# An antibody Fv against a helix-turn-helix protein

The surface covered by this antibody Fv ran along one helix of a Bacillota helix-turn-helix protein, through a short loop and into the next helix, with another helix alongside. It offered acidic side chains, exposed backbone and a few hydrophobic residues.

Target sequence: MSVDYAAIGQRIKGRRREQKRTQEWLAEQLQVSVGYISQIERGVTKVNLDTLSEIGASLGCDLGELVTGVAASSPLYLDREVAQTLQKMNARQKSMLMEMADLILNY

Starting design: VH: QVQLVQSGAEVKKPGASVKVSCKASGYNVTRYLLHWVRQAPGQGLEWMGRIDFVEDEAKYAPRLQDRVTMTRDTSTSTVYMELSSLRSEDTAVYYCARFSTIDKDSYWGQGTTVTVSS VL: DVVMTQSPLSLPVTLGQPASISCKSSQSLLLVNGDNALHWFQQRPGQSPRRLIYKGSIRDSGVPDRFSGSGSGTDFTLKISRVEAEDVGVYYCMQLFQRPYTFGQGTRLEIK

Predicted structure:
């Protein structure tokens, strides 16, 4: 299972542009080079979780928002259906669903 | 394993220039900004500027920008800080440093003592 | 320029007792994401500085639990819960909110 770094990069770029921030601004926040931010946004470098967490903090999103679904191997329409179902659930129902998912994964 | 190793101490006369080197190793130098910070004897820290290693772009403290130049040599992973028209108040220890928020550490050179005396 | 003001400038402390260092900025260091663009550095005698705290409150690796940072906006505090002999040195706050980046004057911590 491989991580879709291009998808991660596009989410970062999207959130940054929504806030009308430049790559230079983000680079300065992290005290890194602007070229490194560009490589991350294009998915040409394998960004680590600590760096992603700091990027997320600067852009007001958590690590989960950046990495959700980037390791999925199944068709996107199933992921959409699952997401829509989860929106209808309370916290207890979601917890039960995750326990059932663990059972399925270990089957 | 990250190291910043600076050039040796310098003694200069007023009006001369000094060029201090900082050789980086143990990390991908193209990913980080490198800062220069100085400390006059018995005084606090003063930020001088920083350089983006790939872009060869530097931003300087306005008080120094007419006299300071920061450059790099990609083949040797070395950054240079040159200060011209030296005055006695430029006597200080000069540090290069890396302190990004994507690390849980900071890295500082050992410091280079520059003494300006007549 | 953002002016950083530390107090006290000299801090004699008895071993094992707490120490507290204040840092105030001339403008808010609060970023839109809720982080503060404020670092704390320690410089032991004869050594290069090292960072202790970044973003106002997060400890760097290898920094003992007795160091903590707090505050937001314009008022920040570095606390040492139990001062040890190795803590002797000068402590600086630094803002990275806008260039030129600036340090406080430094607080010299000494064992009395």
């Amino acid at each position: 299972m491989s991580v879709d770094y291009a998808a991660i990069g596009q989410r970062i770029k999207g959130r940054r542009r929504e806030q009308k921030r430049t790559q230079e601004w983000l680079a300065e926040q992290l005290q890194v080079s602007v070229g490194y931010i560009s490589q991350i946004e294009r998915g040409v470098t394998k960004v680590n979780l600590d760096t992603l967490s700091e990027i997320g903090a600067s852009l007001g999103c958590d690590l989960g928002e950046l990495v959700t679904g980037v390791a999925a191997s199944s068709p996107l329409y199933l992921d959409r259906e699952v997401a829509q179902t989860l929106q209808k659930m309370n916290a207890r129902q979601k917890s039960m669903l995750m326990e059932m998912a663990d059972l399925i994964l270990n089957y | 394993q990250v190291q910043l190793v600076q050039s040796g101490a310098e003694v200069k006369k007023p009006g001369a220039s000094v060029k201090v080197s900082c050789k980086a190793s143990g990390y991908n130098v193209t990913r980080y900004l490198l800062h220069w910070v100085r400390q006059a004897p018995g005084q606090g820290l003063e930020w001088m500027g920083r350089i983006d290693f790939v872009e060869d772009e530097a931003k300087y403290a306005p008080r120094l920008q007419d006299r300071v130049t920061m450059t790099r040599d990609t083949s040797t992973s070395t950054v240079y800080m040159e200060l011209s028209s030296l005055r006695s108040e430029d006597t200080a220890v000069y540090y290069c440093a890396r302190f990004s928020t994507i690390d849980k550490d900071s890295y500082w050179g050992q410091g280079t003592t520059v003494t300006v005396s007549s | 320029d953002v002016v950083m003001t530390q107090s006290p400038l000299s801090l004699p402390v008895t071993l094992g007792q707490p120490a507290s260092i204040s840092c105030k900025s001339s403008q808010s260091l609060l970023l839109v994401n809720g982080d503060n663009a404020l670092h704390w550095f320690q410089q032991r005698p004869g050594q290069s500085p090292r960072r202790l705290i970044y973003k106002g409150s997060i400890r760097d690796s290898g920094v003992p639990d007795r160091f903590s940072g707090s505050g937001s906006g314009t008022d920040f505090t570095l606390k040492i819960s139990r001062v040890e002999a190795e803590d002797v040195g000068v402590y600086y706050c630094m803002q990275l909110f806008q260039r030129p980046y600036t340090f406080g004057q430094g607080t010299r911590l000494e064992i009395k």

Every structure and every change in binding described here was computed, and none was measured. Binder residues are marked HC for the heavy chain and LC for the light chain, and are numbered sequentially along each chain. Unmarked residues belong to the target. Each trial was compared with the best design up to that point, the parent sequence.

## Trial 1: HC 52 and LC 101

The first trial paired D to I at HC position 52 with Y to W at LC position 101. The aspartate had touched target S33 and hydrogen-bonded to the V34 backbone, while the tyrosine had bonded to E28 and Q31. The modelled interaction got much weaker, and no reliable pose emerged. Losing either set of hydrogen bonds could have been responsible.

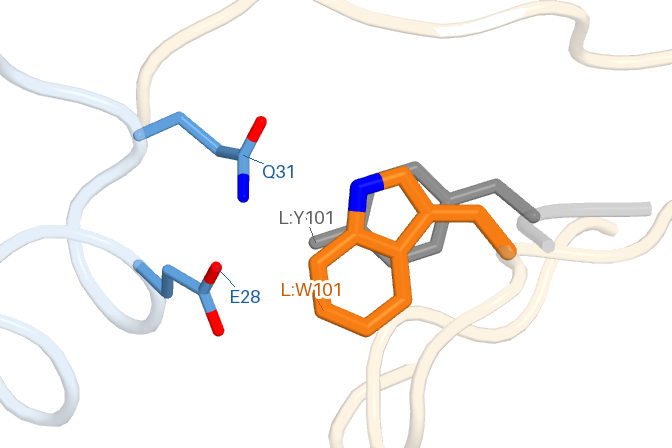
Y to W at LC position 101 near E28 and Q31, with the old side chain gray, the new one orange and target residues blue. Each close-up shows one of several predicted models, with close polar atoms joined by dashes; a bond that most other predictions lack is treated as absent in the text.

## Trial 2: HC 52 and 99

Next came D to Y at HC position 52, beside target S33 and V34, and F to D at HC position 99, which had grazed Q31. This variant was expected to be a far weaker binder. It could not be placed confidently, perhaps because of the bulky ring or a poorly accommodated new charge.

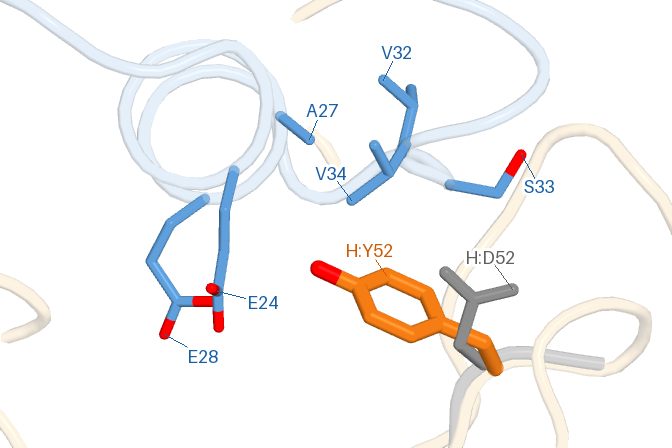
D to Y at HC position 52, with target V32, S33 and V34.

## Trial 3: HC 102 and LC 33

I to W at HC position 102 replaced a side chain resting against target L30, V32, T51 and E54. N to T at LC position 33 replaced one bonded to the A57 backbone. Together they greatly weakened the modelled interaction and left the pose uncertain. Tryptophan may have been too large, although the two effects were not separated.

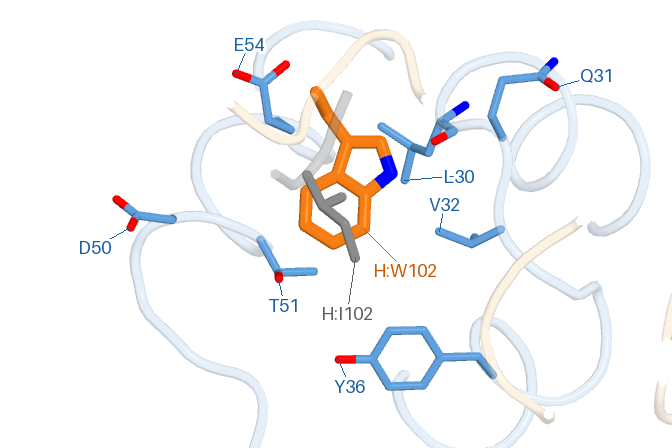
I to W at HC position 102, overlaid on the parent's pose near target L30, V32, T51 and E54.

## Trial 4: HC 101

The single mutation was T to N at HC position 101, whose backbone had hydrogen-bonded to that of target L30. The result was expected to be a stronger binder and became the parent sequence.

Asparagine kept that bond, added one to the Q29 backbone and lay against L30 and Q31. Its amide probably reached backbone that the shorter threonine could not. Elsewhere, HC K59 gained a salt bridge to E24 and LC N33 a bond to S58, while HC H35, HC R50 and HC I102 lost contacts with Q31, E28 and T51, respectively.

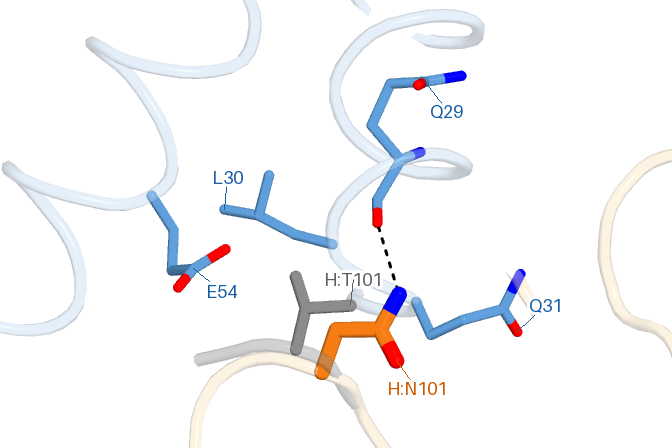
T to N at HC position 101, with target Q29, L30 and Q31.

## Trial 5: HC 30 and 52

T to Y at HC position 30, whose backbone had bonded to target S33, accompanied D to L at HC position 52, the partner of the V34 backbone. The modelled interaction weakened sharply, with no dependable pose. Leucine's side chain cannot form hydrogen bonds, a plausible cause, though tyrosine may have contributed.

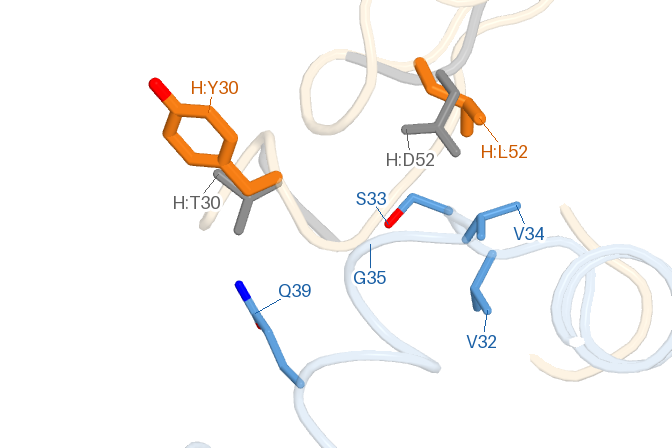
T to Y at HC position 30 and D to L at HC position 52, with target S33, V34 and Q39.

## Trial 6: HC 30

T to H at HC position 30 replaced the same threonine beside target S33. The modelled interaction was essentially unchanged, and the parent sequence stayed. Histidine preserved the bond to S33, presumably because it came from the binder's backbone.

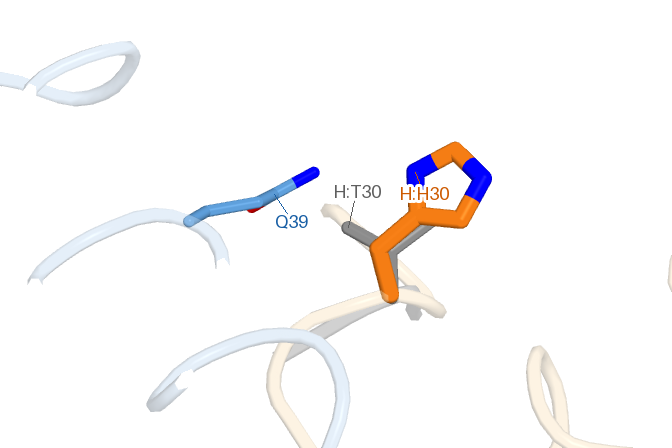
T to H at HC position 30, with target Q39.

## Trial 7: HC 52 and 100

This trial combined D to H at HC position 52 with S to L at HC position 100. The aspartate had contacted target S33 and V34, and the serine Q31. A much weaker binder was predicted. Without a trustworthy pose, loss of the carboxylate and crowding near Q31 both remained possible explanations.

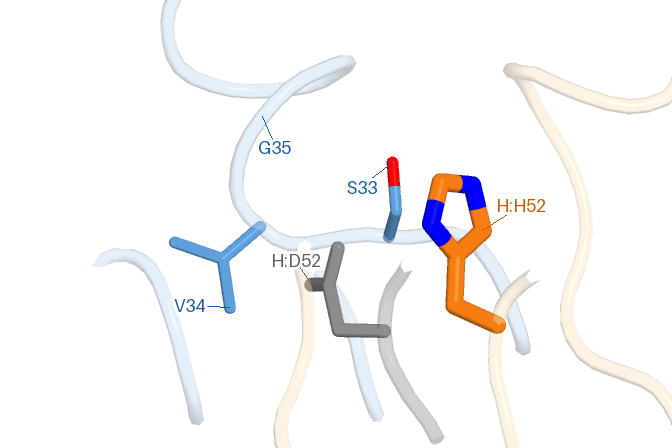
D to H at HC position 52, with target S33, V34 and G35.

## Trial 8: LC 32

V to T at LC position 32 altered a residue that had only brushed target R21, W25 and S58. The modelled interaction got weaker. Threonine still grazed R21 and W25, but HC K59 lost E24 and HC N101 lost Q31. Since valine and threonine are similar in shape, a hydroxyl may have suited the neighbourhood of W25 less well than a methyl.

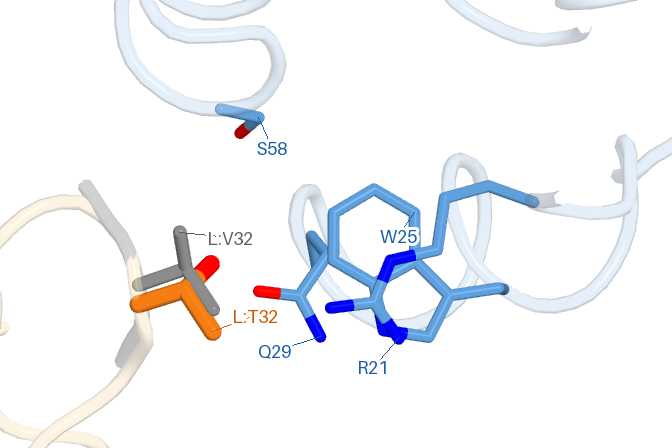
V to T at LC position 32, with target R21, W25 and S58.

## Trial 9: LC 101

Y to R at LC position 101 replaced the tyrosine bonded to target E28 and Q31. The variant was expected to be a weaker binder. Arginine formed a salt bridge with E28 but left Q31, as did HC N101, although HC H35 regained its bond there. The charge apparently could not substitute for a ring whose hydroxyl served both partners.

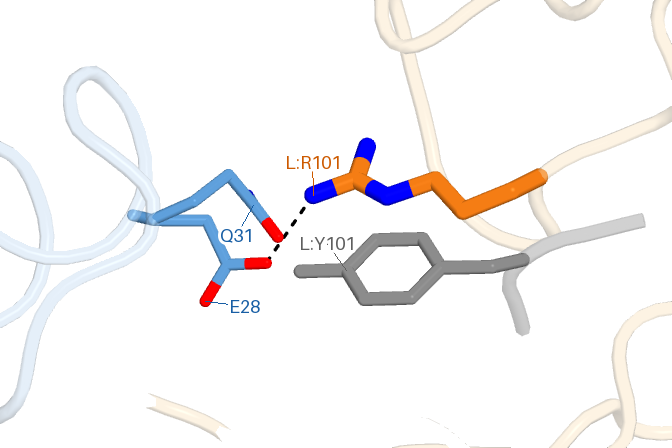
Y to R at LC position 101, with target E28 and Q31.

## Trial 10: HC 32 and 100

Y to Q at HC position 32, which had skimmed target S33, came with S to N at HC position 100, which had rested on Q31. The pair weakened the modelled interaction. Glutamine remained peripheral and asparagine still met Q31. Nearby, HC D52 gained a bond to S33 as HC T30 lost one, and HC I102 left V32. These mixed shifts gave no clear explanation.

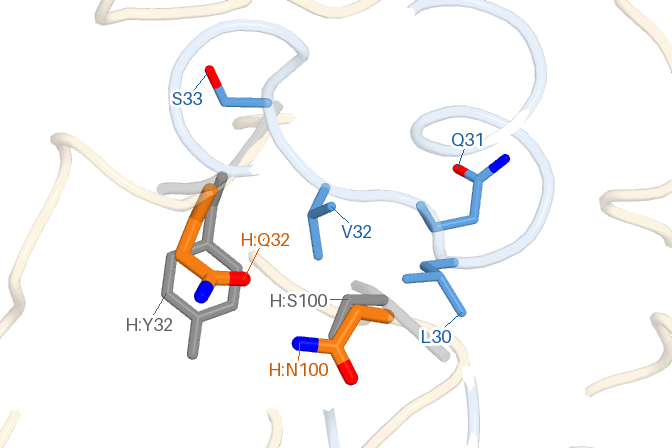
Y to Q at HC position 32 and S to N at HC position 100, with target Q31, V32 and S33.

## Trial 11: HC 33 and 102

The mutations were L to F at HC position 33 and I to H at HC position 102. Leucine had covered target Q31, V32 and S33, and isoleucine had met L30, V32 and Y36. The prediction was for a weaker binder.

Phenylalanine spread onto A27, E28 and V34, whereas histidine touched V32 and E54 but gave up L30 and Y36. The lost hydrophobic packing may have outweighed the broader coverage, though either mutation could have been costly.

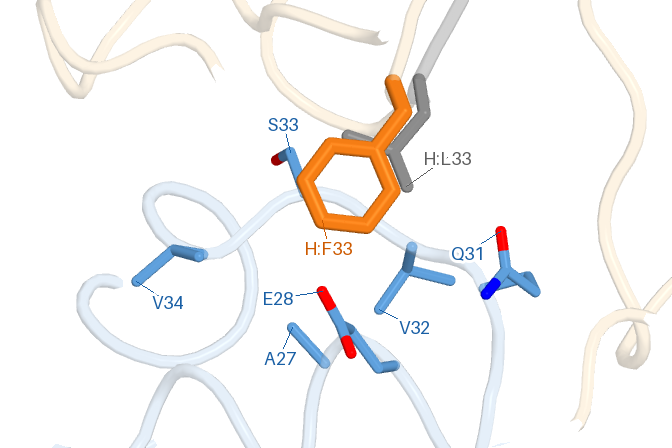
L to F at HC position 33, with target A27, E28 and Q31 through V34.

## Trial 12: HC 101 and 102

N to L at HC position 101 removed the amide bonded to the target's Q29 backbone, and I to V at HC position 102 shortened the residue against L30, V32 and Y36. The modelled interaction became weaker. Leucine retained L30 and Q31 but not the Q29 bond, and valine touched L30 and E54 but neither V32 nor Y36. Both losses plausibly mattered.

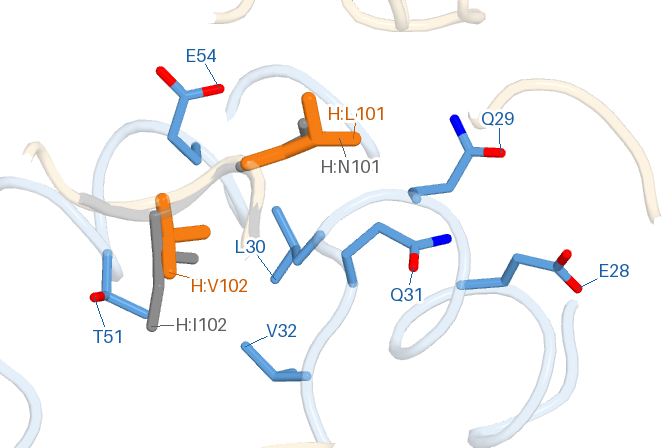
N to L at HC position 101 and I to V at HC position 102, with target Q29 through V32 and E54.

## Trial 13: LC 33 and 35

N to S at LC position 33 was paired with D to N at LC position 35. The original asparagine had contacted target A57 and S58, and the aspartate had sat close to E54. The modelled interaction got stronger, and both mutations were carried forward.

LC S33 rested on A57, and LC N35 hydrogen-bonded to E54. LC Y101 also settled against Q31, while HC K59 lost E24. Replacing repulsion between two acids with a hydrogen bond was a likely benefit, although serine's share was not isolated.

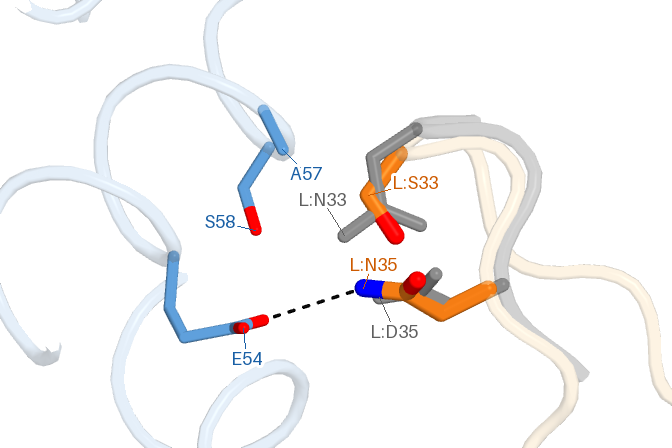
N to S at LC position 33 and D to N at LC position 35, with target E54, A57 and S58.

## Trial 14: HC 102

I to H at HC position 102 was now made alone, at the contact with target L30, V32 and Y36. This design was expected to be a far weaker binder, and its pose was unresolved. The polar, flat ring probably fitted this hydrophobic patch poorly.

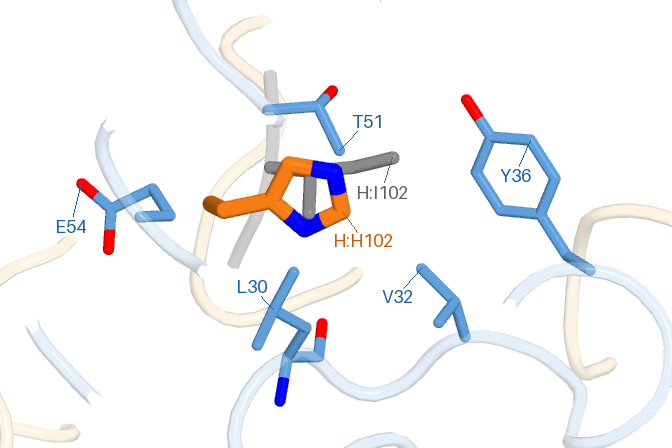
I to H at HC position 102, with target L30, V32 and Y36.

## Trial 15: LC 33

S to T at LC position 33 added a methyl group to the residue touching target A57. A weaker modelled interaction followed. Threonine kept A57 and HC I102 gained T51, but LC N35 lost its bond to E54. The branched side chain may have nudged the light-chain loop out of position.

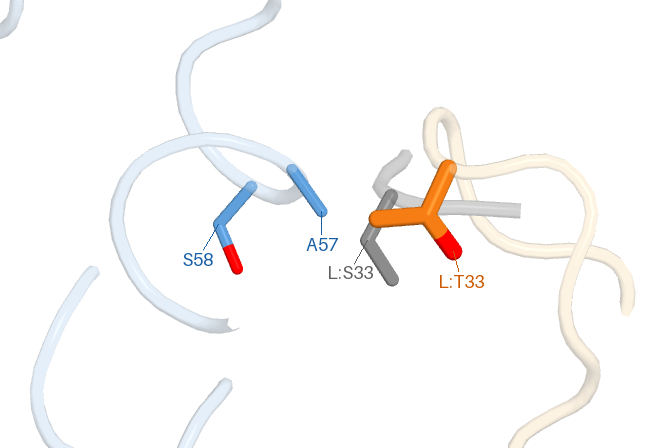
S to T at LC position 33, with target A57 and S58.

## Trial 16: HC 31 and 52

R to Y at HC position 31 came with D to E at HC position 52. Arginine had lain against target Y36 and bonded to T45 and the S33 backbone, while aspartate had contacted S33 and the V34 backbone. The variant was expected to be a stronger binder, and it became the parent sequence.

Tyrosine kept arginine's contacts and added a bond from its backbone to S33. Glutamate bonded to the backbone of both V34 and G35, and HC T30 gained a bond to Q39. The longer acid may have better reached the free backbone NH groups typical of a helix's start, but the gain belonged to the pair.

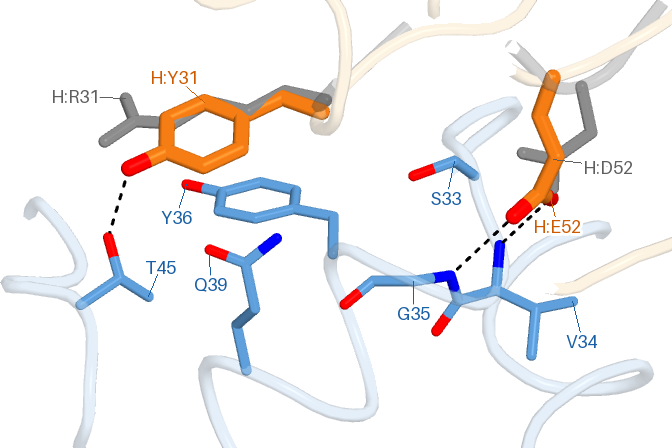
R to Y at HC position 31 and D to E at HC position 52, with target S33 through Y36, Q39 and T45.

## Trial 17: LC 31

L to D at LC position 31 changed a residue in only glancing contact with target Q29. The modelled interaction weakened. Aspartate was equally marginal, but LC N35 lost its E54 bond, LC Y101 eased off Q31, and LC S33 traded packing on A57 for a bond to its backbone. An added negative charge near this acidic surface may have unsettled the loop.

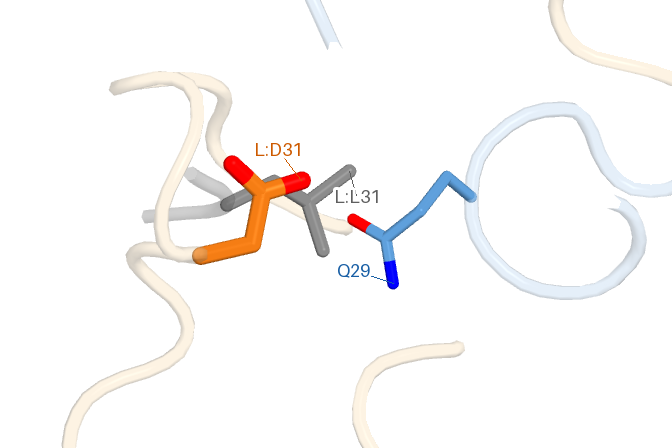
L to D at LC position 31, with target Q29.

## Trial 18: HC 32 and LC 32

Y to A at HC position 32, which had lightly touched target S33, accompanied V to L at LC position 32, which had leaned on W25. A much weaker binder was expected. Leucine still met W25, alanine made no consistent contact, and HC T30 lost its bond to Q39. These changes hardly explained so large a drop, so the tyrosine may have been supporting its own loop.

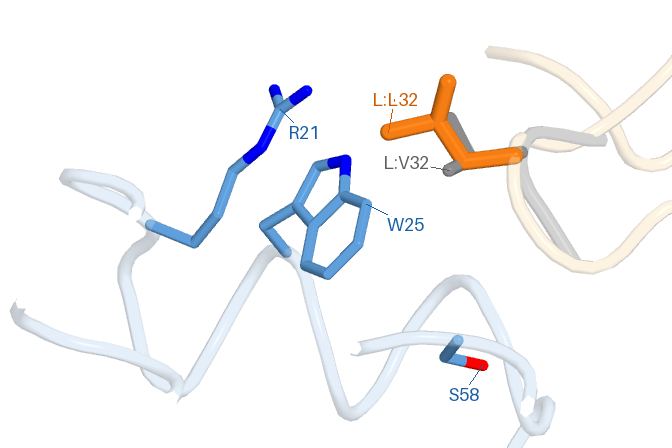
V to L at LC position 32, with target R21, W25 and S58.

## The resulting design and the target's preferences

The best design came from trial 16 and was expected to be a far stronger binder than the start. Its new residues were HC Y31, HC E52, HC N101, LC S33 and LC N35.

Final design: VH: QVQLVQSGAEVKKPGASVKVSCKASGYNVTYYLLHWVRQAPGQGLEWMGRIEFVEDEAKYAPRLQDRVTMTRDTSTSTVYMELSSLRSEDTAVYYCARFSNIDKDSYWGQGTTVTVSS VL: DVVMTQSPLSLPVTLGQPASISCKSSQSLLLVSGNNALHWFQQRPGQSPRRLIYKGSIRDSGVPDRFSGSGSGTDFTLKISRVEAEDVGVYYCMQLFQRPYTFGQGTRLEIK

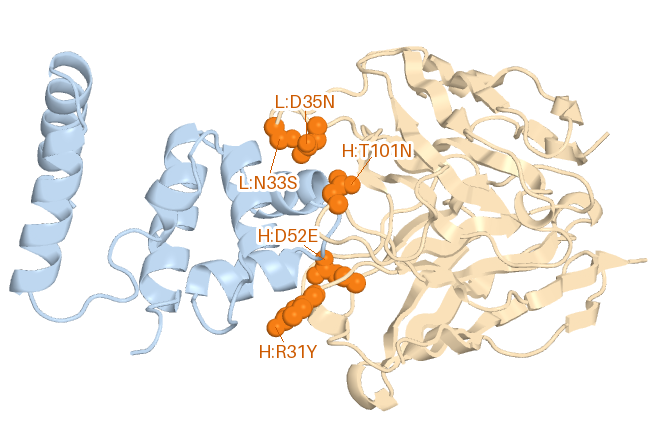
The whole final complex, with the target pale blue, the binder pale orange and side chains that differ from the start as orange spheres.

The predictions favored a binder that hydrogen-bonded to the target's exposed backbone between Q29 and G35. That meant asparagine at HC 101 and an acid at HC 52, with glutamate doing best alongside tyrosine at HC 31. They also favored a medium-sized aliphatic residue, isoleucine, at HC 102 against L30, V32 and Y36. Around Q31, the preferred design kept tyrosine at LC 101, leucine at HC 33 and a small serine at HC 100.

The target's acids were best met by positive or neutral polar partners, with LC R99 facing E24 and E28, and LC K55 and LC N35 facing E54. Nearby, serine was preferred to threonine at LC 33, and valine suited LC 32 beside W25.

The predictions argued against aspartate at LC 31, histidine at HC 102 and arginine at LC 101. Evidence from paired mutations, which was less certain, also argued against an acid at LC 35, giving up the acid at HC 52, or replacing the tyrosine at HC 32, however little of the target it touched.